# Reading the interface between a minibinder and an Lcl C-terminal domain protein

The starting design was a 91-residue minibinder with three helices, modelled against an Lcl C-terminal domain-containing protein from Desulfobulbaceae, possibly just one domain of it. All structures and binding outcomes here came from prediction, with nothing measured in an assay.

Target sequence: MKTTHFTQICRIMVVCFSLLQIHTVANGGSLKNIGNGICLDQEKGLMWQIDKSKRYSDIEDVKVYGNKLNLGNYTDWRLPTTMESLELRGIISIQGNNDCQFPKLESRYWLVDKKRGTVPVKLELECFCRGDFNLVLGNKGYVRMVRDIK

Starting binder: SAAQEESLRDAIREFMAVNGAEILKRKRRKKLSDEQTVDEFAAAFRRFVRRKGRKGRREGDPEYAFINEREVDEAERQIRPVLRAFLRKYQ

The two are predicted to dock like this:
Amino acid sequence: MKTTHFTQICRIMVVCFSLLQIHTVANGGSLKNIGNGICLDQEKGLMWQIDKSKRYSDIEDVKVYGNKLNLGNYTDWRLPTTMESLELRGIISIQGNNDCQFPKLESRYWLVDKKRGTVPVKLELECFCRGDFNLVLGNKGYVRMVRDIK
Amino acid sequence: SAAQEESLRDAIREFMAVNGAEILKRKRRKKLSDEQTVDEFAAAFRRFVRRKGRKGRREGDPEYAFINEREVDEAERQIRPVLRAFLRKYQ
């Protein structure tokens, strides 16, 4: 090849870039599957339950579900806050969840809201021009628990 | 105040969580530079913060009722490096 040195340099740069992209896609960005049904968000210091519960209409059943959850032998699983729930949806929207492989996101989940307390809600994102979201209360919702990394 | 600073940080978190995917999508669609994107979404964030201030005053919510134009300017100064870091991370 007349420009073998130049071609070799280009190939090395493309391979390195491709390997970085492959690792990023495989990790789903900041989300990493660490086994035992757990998705690690190291940047935010959180562990997410990958699966979701059935729907619950009674907060006491939600508490029972949380008390029984022991993924990875952890016993401090809790409901996410409104902000944590928004942030997870945002990460998945940007990067997907290829490494963690979350099941299909449902419309209503239980969360702890600063103003409304523990409620099942749909988080509706408004258009770009407003930058807001709406909490739409429901009468039942799924559960996906979270825990703080100690 | 420390409470007011926390409220502005919370507004930044909310804006980024809600708008992050759209920021990247719009940058690609419009072929914007990083700084053009930062300028556009900093302006959107200013409008967002003004809305929180107006709603806070109307509804008596102390979390955001303190916001006037000085706080809007400060919020914009704070989100610009966040937007730049976000664009560097997801390019």
């Amino acid at each position: 090849m007349k420009t073998t040195h130049f071609t070799q340099i280009c190939r090395i740069m493309v391979v390195c870039f491709s390997l970085l992209q492959i690792h990023t896609v495989a990790n789903g960005g900041s989300l990493k599957n660490i086994g035992n049904g757990i998705c690690l968000d190291q940047e935010k210091g959180l562990m997410w339950q990958i699966d979701k519960s059935k729907r619950y209409s009674d907060i006491e059943d939600v508490k029972v579900y949380g008390n029984k959850l022991n993924l990875g032998n952890y016993t401090d699983w809790r409901l996410p806050t409104t902000m944590e729930s928004l942030e997870l949806r945002g990460i998945i929207s940007i990067q997907g969840n290829n490494d963690c492989q979350f099941p299909k996101l449902e419309s209503r989940y239980w969360l702890v809201d600063k103003k409304r307390g523990t409620v099942p809600v749909k988080l509706e994102l408004e258009c770009f021009c407003r930058g807001d979201f709406n909490l739409v209360l429901g009468n039942k919702g799924y559960v996906r628990m979270v825990r703080d990394i100690k | 105040s420390a409470a007011q600073e926390e409220s502005l940080r919370d507004a930044i978190r909310e804006f980024m969580a809600v708008n992050g995917a759209e920021i990247l999508k719009r940058k690609r669609r419009k072929k914007l530079s990083d700084e053009q994107t930062v300028d556009e979404f900093a302006a959107a964030f200013r409008r967002f913060v003004r809305r929180k201030g107006r709603k806070g005053r109307r509804e008596g919510d102390p979390e955001y009722a303190f916001i006037n134009e000085r706080e809007v300017d400060e919020a914009e100064r704070q989100i610009r490096p966040v937007l730049r870091a976000f664009l560097r991370k997801y390019q």

The binder's first helix lay across a target helix carrying Met83, Leu86, Glu87, Ser93 and Ile94, and reached the strand residues Leu125 and Phe133. Its second helix met the target loop from Arg130 to Asp132, while its third touched the target's Ile94, Gln95 and Glu43. An acidic binder loop paired with the target's Lys114 and Lys115.

Each mutant was compared with the parent sequence, meaning the best design up to that point.

## The middle of helix 1 and the end of helix 3

With E14N+V18N, the binder's predicted engagement with the target was severely impaired. Its Glu14 had rested on the target's Met83 and Phe133, and its Val18 on Leu125, Gly131, Asp132 and Phe133. The mutant had no reliable pose from which to read new contacts. Putting small polar amides against a largely hydrophobic patch was probably costly, though the two mutations could not be separated.

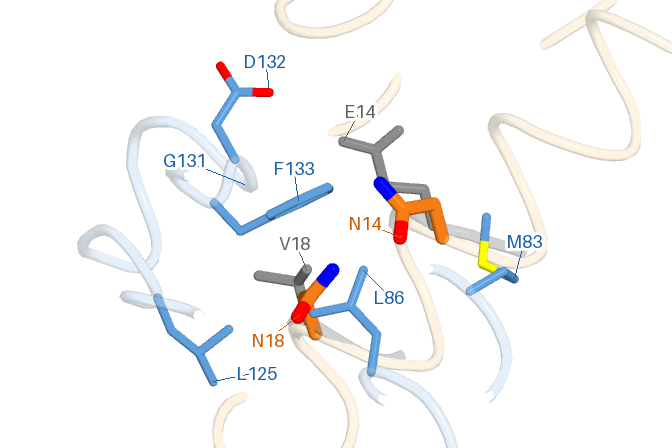
E14N+V18N laid onto the earlier pose near target Met83, Leu125 and Phe133, with old side chains gray, new ones orange and target residues blue. Each close-up shows one of several predicted models, with close polar atoms joined by dashes; the text counts only contacts that most of the models share.

Y90P seemed to diminish predicted affinity. The binder's Tyr90 had leaned on the target's Ile94 and Gln95, whereas proline made no lasting contact. A new salt bridge from binder Asp10 to target Lys114 did not compensate. Losing the ring was a likely cause, and proline may also have disturbed the end of the helix.

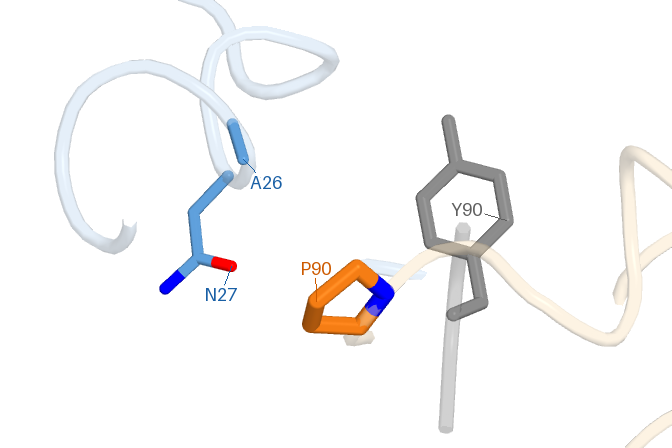
Y90P, with the old binder laid onto the new pose, near target Ala26 and Asn27.

Computed binding strength for E14Q+R26Y was about level with the parent sequence. Binder Gln14 kept the packing on target Met83 and Phe133, removed a negative charge near Asp132 and hydrogen-bonded to the Gly131 backbone. The Asp10 bridge appeared again, while binder position 26 stayed off the target with either side chain. These favorable-looking changes brought no clear gain, so the starting design remained the parent sequence.

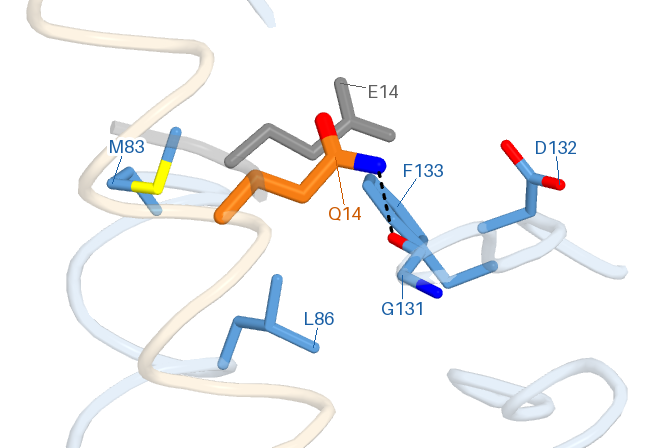
E14Q beside target Met83, Gly131, Asp132 and Phe133.

## Around the target's Phe128

For predicted binding, E22Y+A44K was beneficial, and this mutant became the parent sequence. Neither binder position had made steady contact before. Now Tyr22 packed against the target's Phe128, and Lys44 grazed Phe128 and Cys129. The pose also shifted: binder Asn19 settled on target Gly131 and hydrogen-bonded to its backbone, and binder Glu14 was no longer close to the like charge of Asp132. The benefit could have come from either mutation, directly or through that shift.

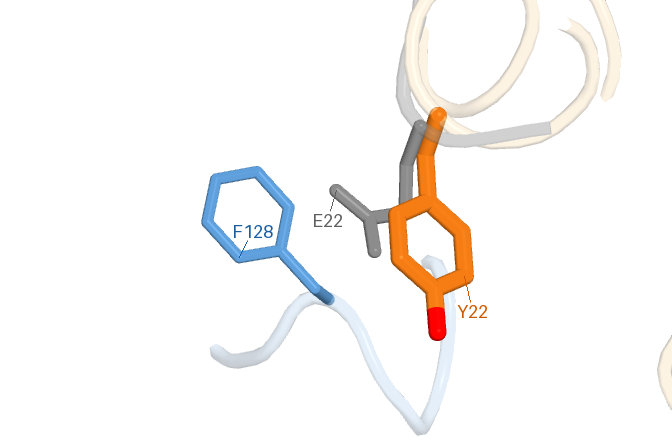
E22Y next to target Phe128.

Modelled binding after E40Y was on par with that of the parent sequence. Neither glutamate nor tyrosine at this helix 2 position held any contact, so the ring apparently had nothing to pack against. Binder Lys44 gained a hydrogen bond to the target's Cys129 backbone, but the mutation was not kept.

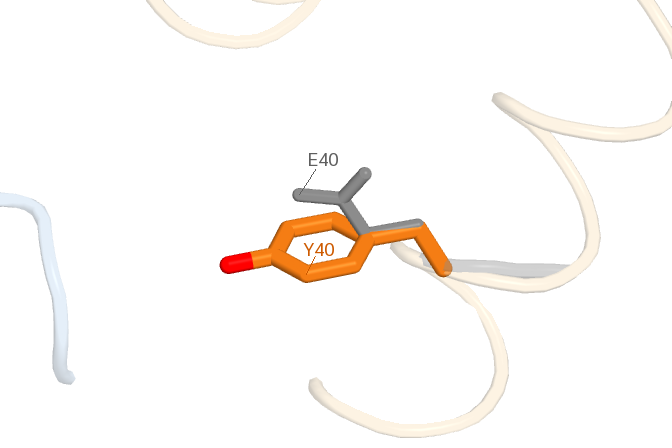
E40Y, with no target residue near enough to draw.

When the binder took on Y22A, its expected engagement was preserved. Alanine only brushed the target's Phe128, where the tyrosine had packed against it. That suggested the aromatic contact was not the main source of the earlier gain. Removing the original Glu22, or adding Lys44, might have mattered more. Tyr22 stayed in the parent sequence.

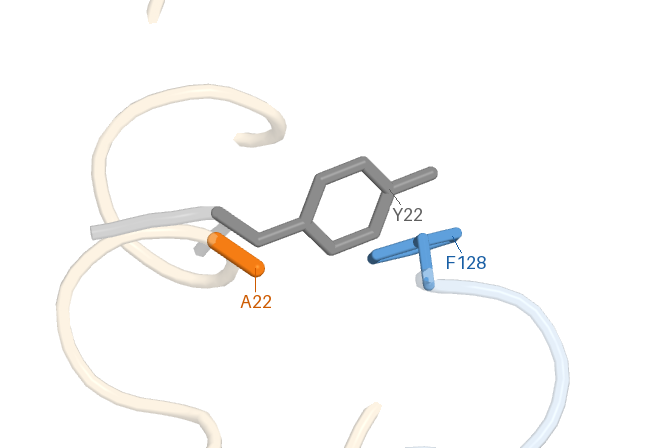
Y22A facing target Phe128.

## Facing the target's Met83 and Glu87

R13E+E14Q seemed to diminish predicted affinity sharply. Binder Arg13 had packed on target Met83 and formed a salt bridge with Glu87, and Glu13 instead put a negative charge beside that acid. Gln14 made the same contacts as before. Binder Asn19 lost its hold on target Gly131, although Tyr22 picked up Cys129. Since E14Q had been tolerated in an earlier background, the charge reversal was the likelier cause.

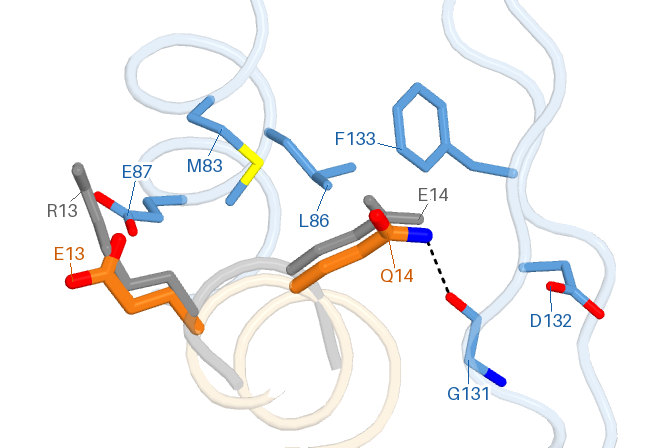
R13E+E14Q opposite target Met83, Glu87 and Phe133.

Computed binding strength for E14I was higher than for the parent sequence, which this mutant then replaced. Isoleucine kept the glutamate's contacts with target Met83 and Phe133 and added Leu86. Binder Asp10 also came to rest on Met83, and Lys52 took over from Arg51 as the binder's salt bridge partner for Asp132. A branched hydrocarbon plausibly suited this greasy patch better than an acid or amide, which would explain why glutamine had offered no similar gain.

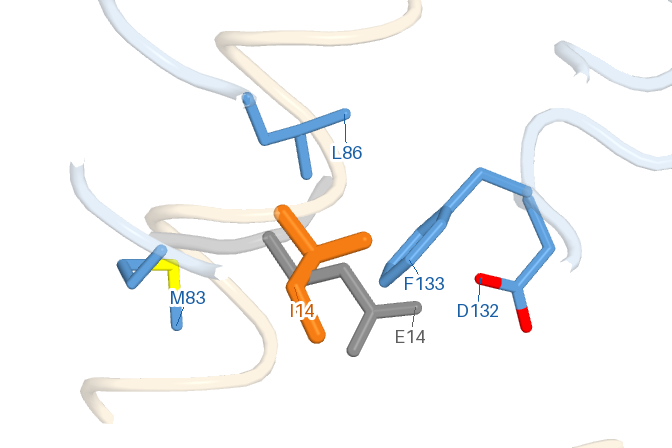
E14I among target Met83, Leu86 and Phe133.

## The target's Arg130 loop and Ile94

For predicted binding, R51Q was neutral. Binder Arg51 had packed on target Arg130 and hydrogen-bonded to its backbone, at the price of bringing positive charges together. Glutamine kept only the packing. The lost bond and the relieved repulsion may have cancelled, or neither mattered much. The parent sequence kept its arginine.

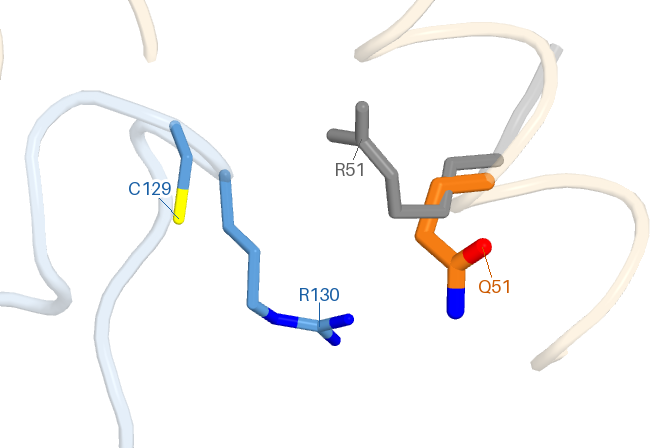
R51Q alongside target Cys129 and Arg130.

Modelled binding after G20E was worse than that of the parent sequence. Binder Gly20 had only just reached the target's Ile94, and glutamate packed against it. Added contact was therefore not enough. A carboxylate beside a hydrocarbon side chain can lose hydration without gaining a charge partner, which may have been the penalty here.

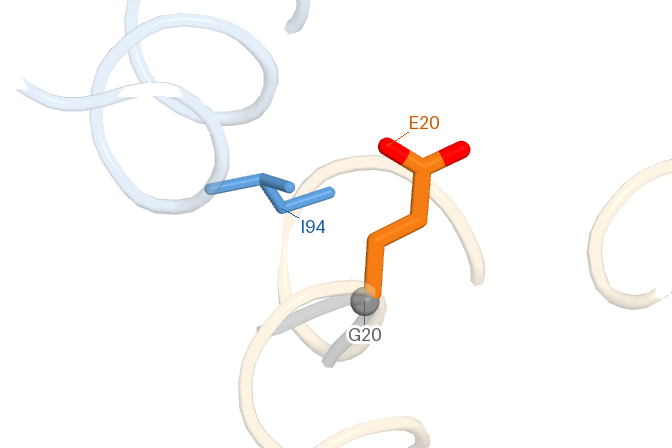
G20E against target Ile94.

With F48Y+K52A, the binder's expected engagement was impaired. Tyr48 sat on the target's Gly131 and Asp132 as phenylalanine had, but Ala52 gave up the salt bridge to Asp132. The binder also lost backbone hydrogen bonds from Asn19 to Gly131 and from Arg51 to Arg130, along with Tyr22's packing on Phe128. Its hold on the whole loop appeared to loosen, whether from the missing charge, the added hydroxyl or both.

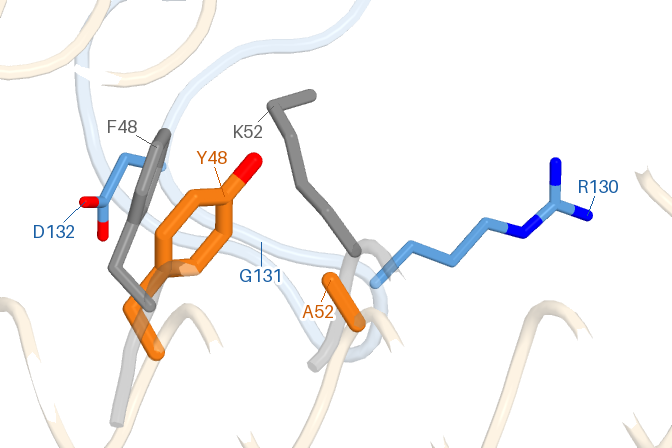
F48Y+K52A near target Arg130, Gly131 and Asp132.

K44Q seemed to leave predicted affinity intact and was not carried forward. Glutamine replaced the lysine's glancing contacts with a hydrogen bond to the target's Phe128 backbone. Binder Val18 lost touch with target Leu125, and binder Arg51 no longer crowded the charge of Arg130. A positive charge at position 44 thus looked unnecessary, leaving the source of the E22Y+A44K gain unsettled.

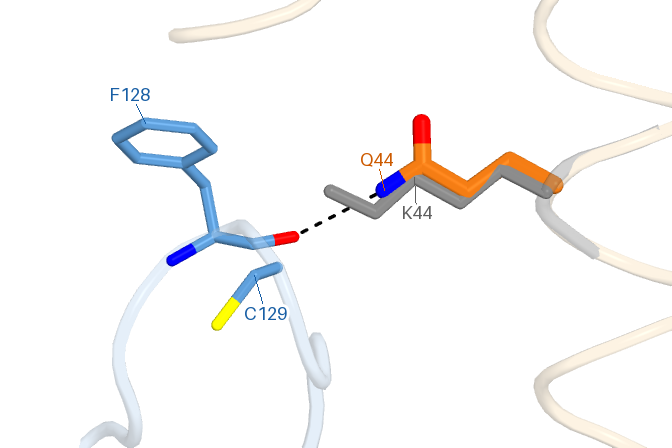
K44Q beside target Phe128 and Cys129.

## Across helices 1 and 2

Computed binding strength for R13M+F48Y was far lower than for the parent sequence. Binder Met13 packed on target Met83 and Glu87 but could not form a salt bridge, while Tyr48 again kept the phenylalanine's contacts. Helix 1 also lost packing from Asp10 to Met83, Ala17 to Glu87 and Val18 to Leu86. Together with R13E+E14Q, this suggested that the arginine's charge helped seat the helix. F48Y was never tested alone, however, and may have contributed.

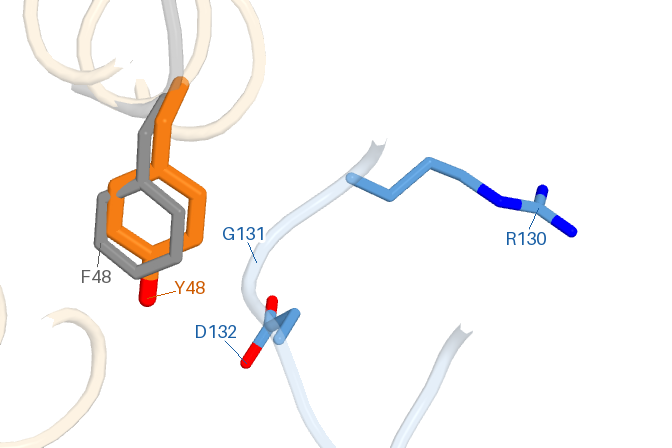
F48Y by target Arg130, Gly131 and Asp132.

For predicted binding, A21I was neutral. Both side chains lay against the target's Ser93 and Ile94. The site apparently had room for more bulk but offered no new partner, and the parent sequence retained alanine.

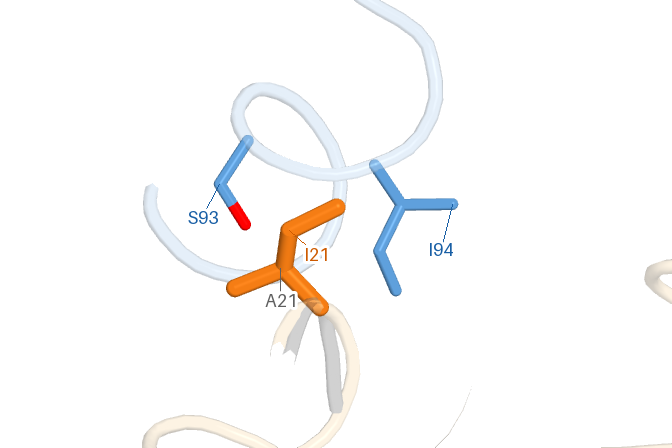
A21I near target Ser93 and Ile94, with the old binder laid onto the new pose.

Modelled binding after R51A was on par with that of the parent sequence, which stayed unchanged. Alanine gave up every interaction with target Arg130, including the repulsion, while binder Lys89 and Tyr90 gained hydrogen bonds to target Ser30. With glutamine also tolerated, Arg51 looked dispensable despite its contacts.

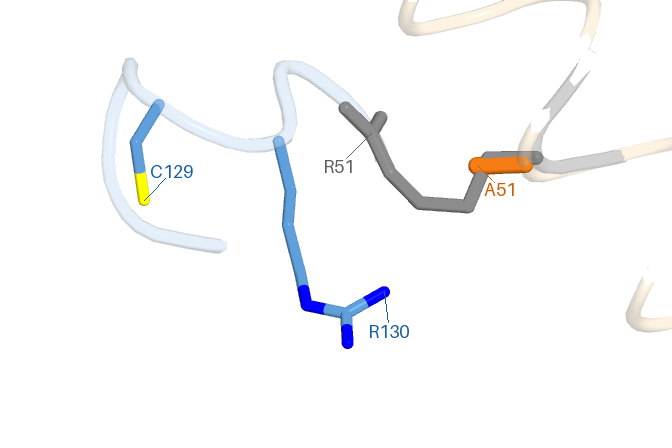
R51A across from target Cys129 and Arg130.

When the binder took on V18Y+D61T, its expected engagement was badly impaired. Val18 had nestled among the target's Leu86, Leu125, Gly131, Asp132 and Phe133, but tyrosine reached only Leu125. Thr61 scarcely met target Lys115, with which the aspartate had formed a salt bridge. Binder Glu63 also lost its bridge to Lys114, and Asn19 its hydrogen bond to Gly131. The ring was probably too large for the valine's site, though the loop's lost charge pairs could have been responsible too.

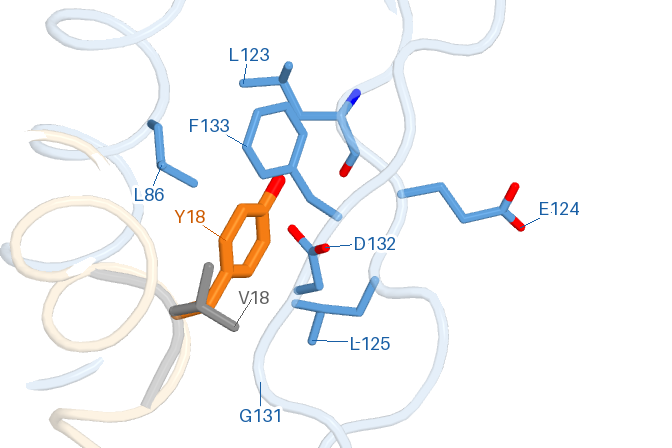
V18Y near target Leu86, Leu125 and Phe133.

## The assembled interface

The best design carried E14I+E22Y+A44K. Its predicted binding was far better than the starting design's, and its interface was modelled with confidence.

Final binder: SAAQEESLRDAIRIFMAVNGAYILKRKRRKKLSDEQTVDEFAAKFRRFVRRKGRKGRREGDPEYAFINEREVDEAERQIRPVLRAFLRKYQ

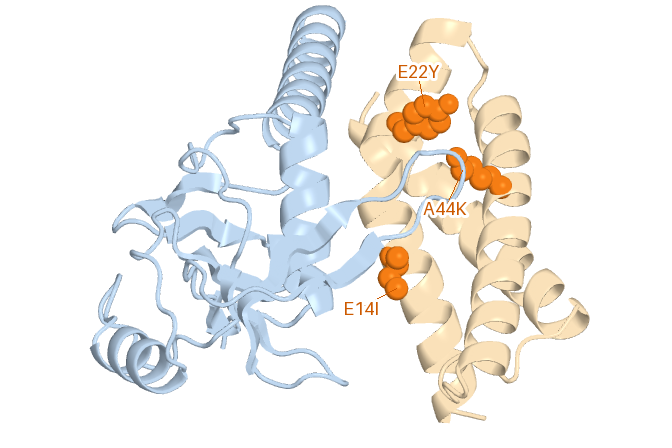
The final complex, with the target pale blue, the binder pale orange and the side chains changed from the start as orange spheres.

The predictions favored compact hydrophobic side chains in the middle of binder helix 1, with Ile14 on the target's Met83, Leu86 and Phe133, and Val18 beside it. They also favored keeping binder Arg13 opposite target Glu87, and Tyr90 on target Ile94 and Gln95. Binder Phe48 and Lys52 at the target's Asp132 loop, and the acidic binder loop facing Lys114 and Lys115, looked worth preserving too. The evidence for those, and for positions 13 and 18, came only from paired mutations.

Binder positions 21, 22, 40, 44 and 51 tolerated the substitutions tried, although 22 and 44 had improved predicted binding when first changed together. The predictions argued against glutamate at binder position 20 and proline at 90 and, less directly, against removing the positive charge at 13 or putting a polar or bulky side chain at 18.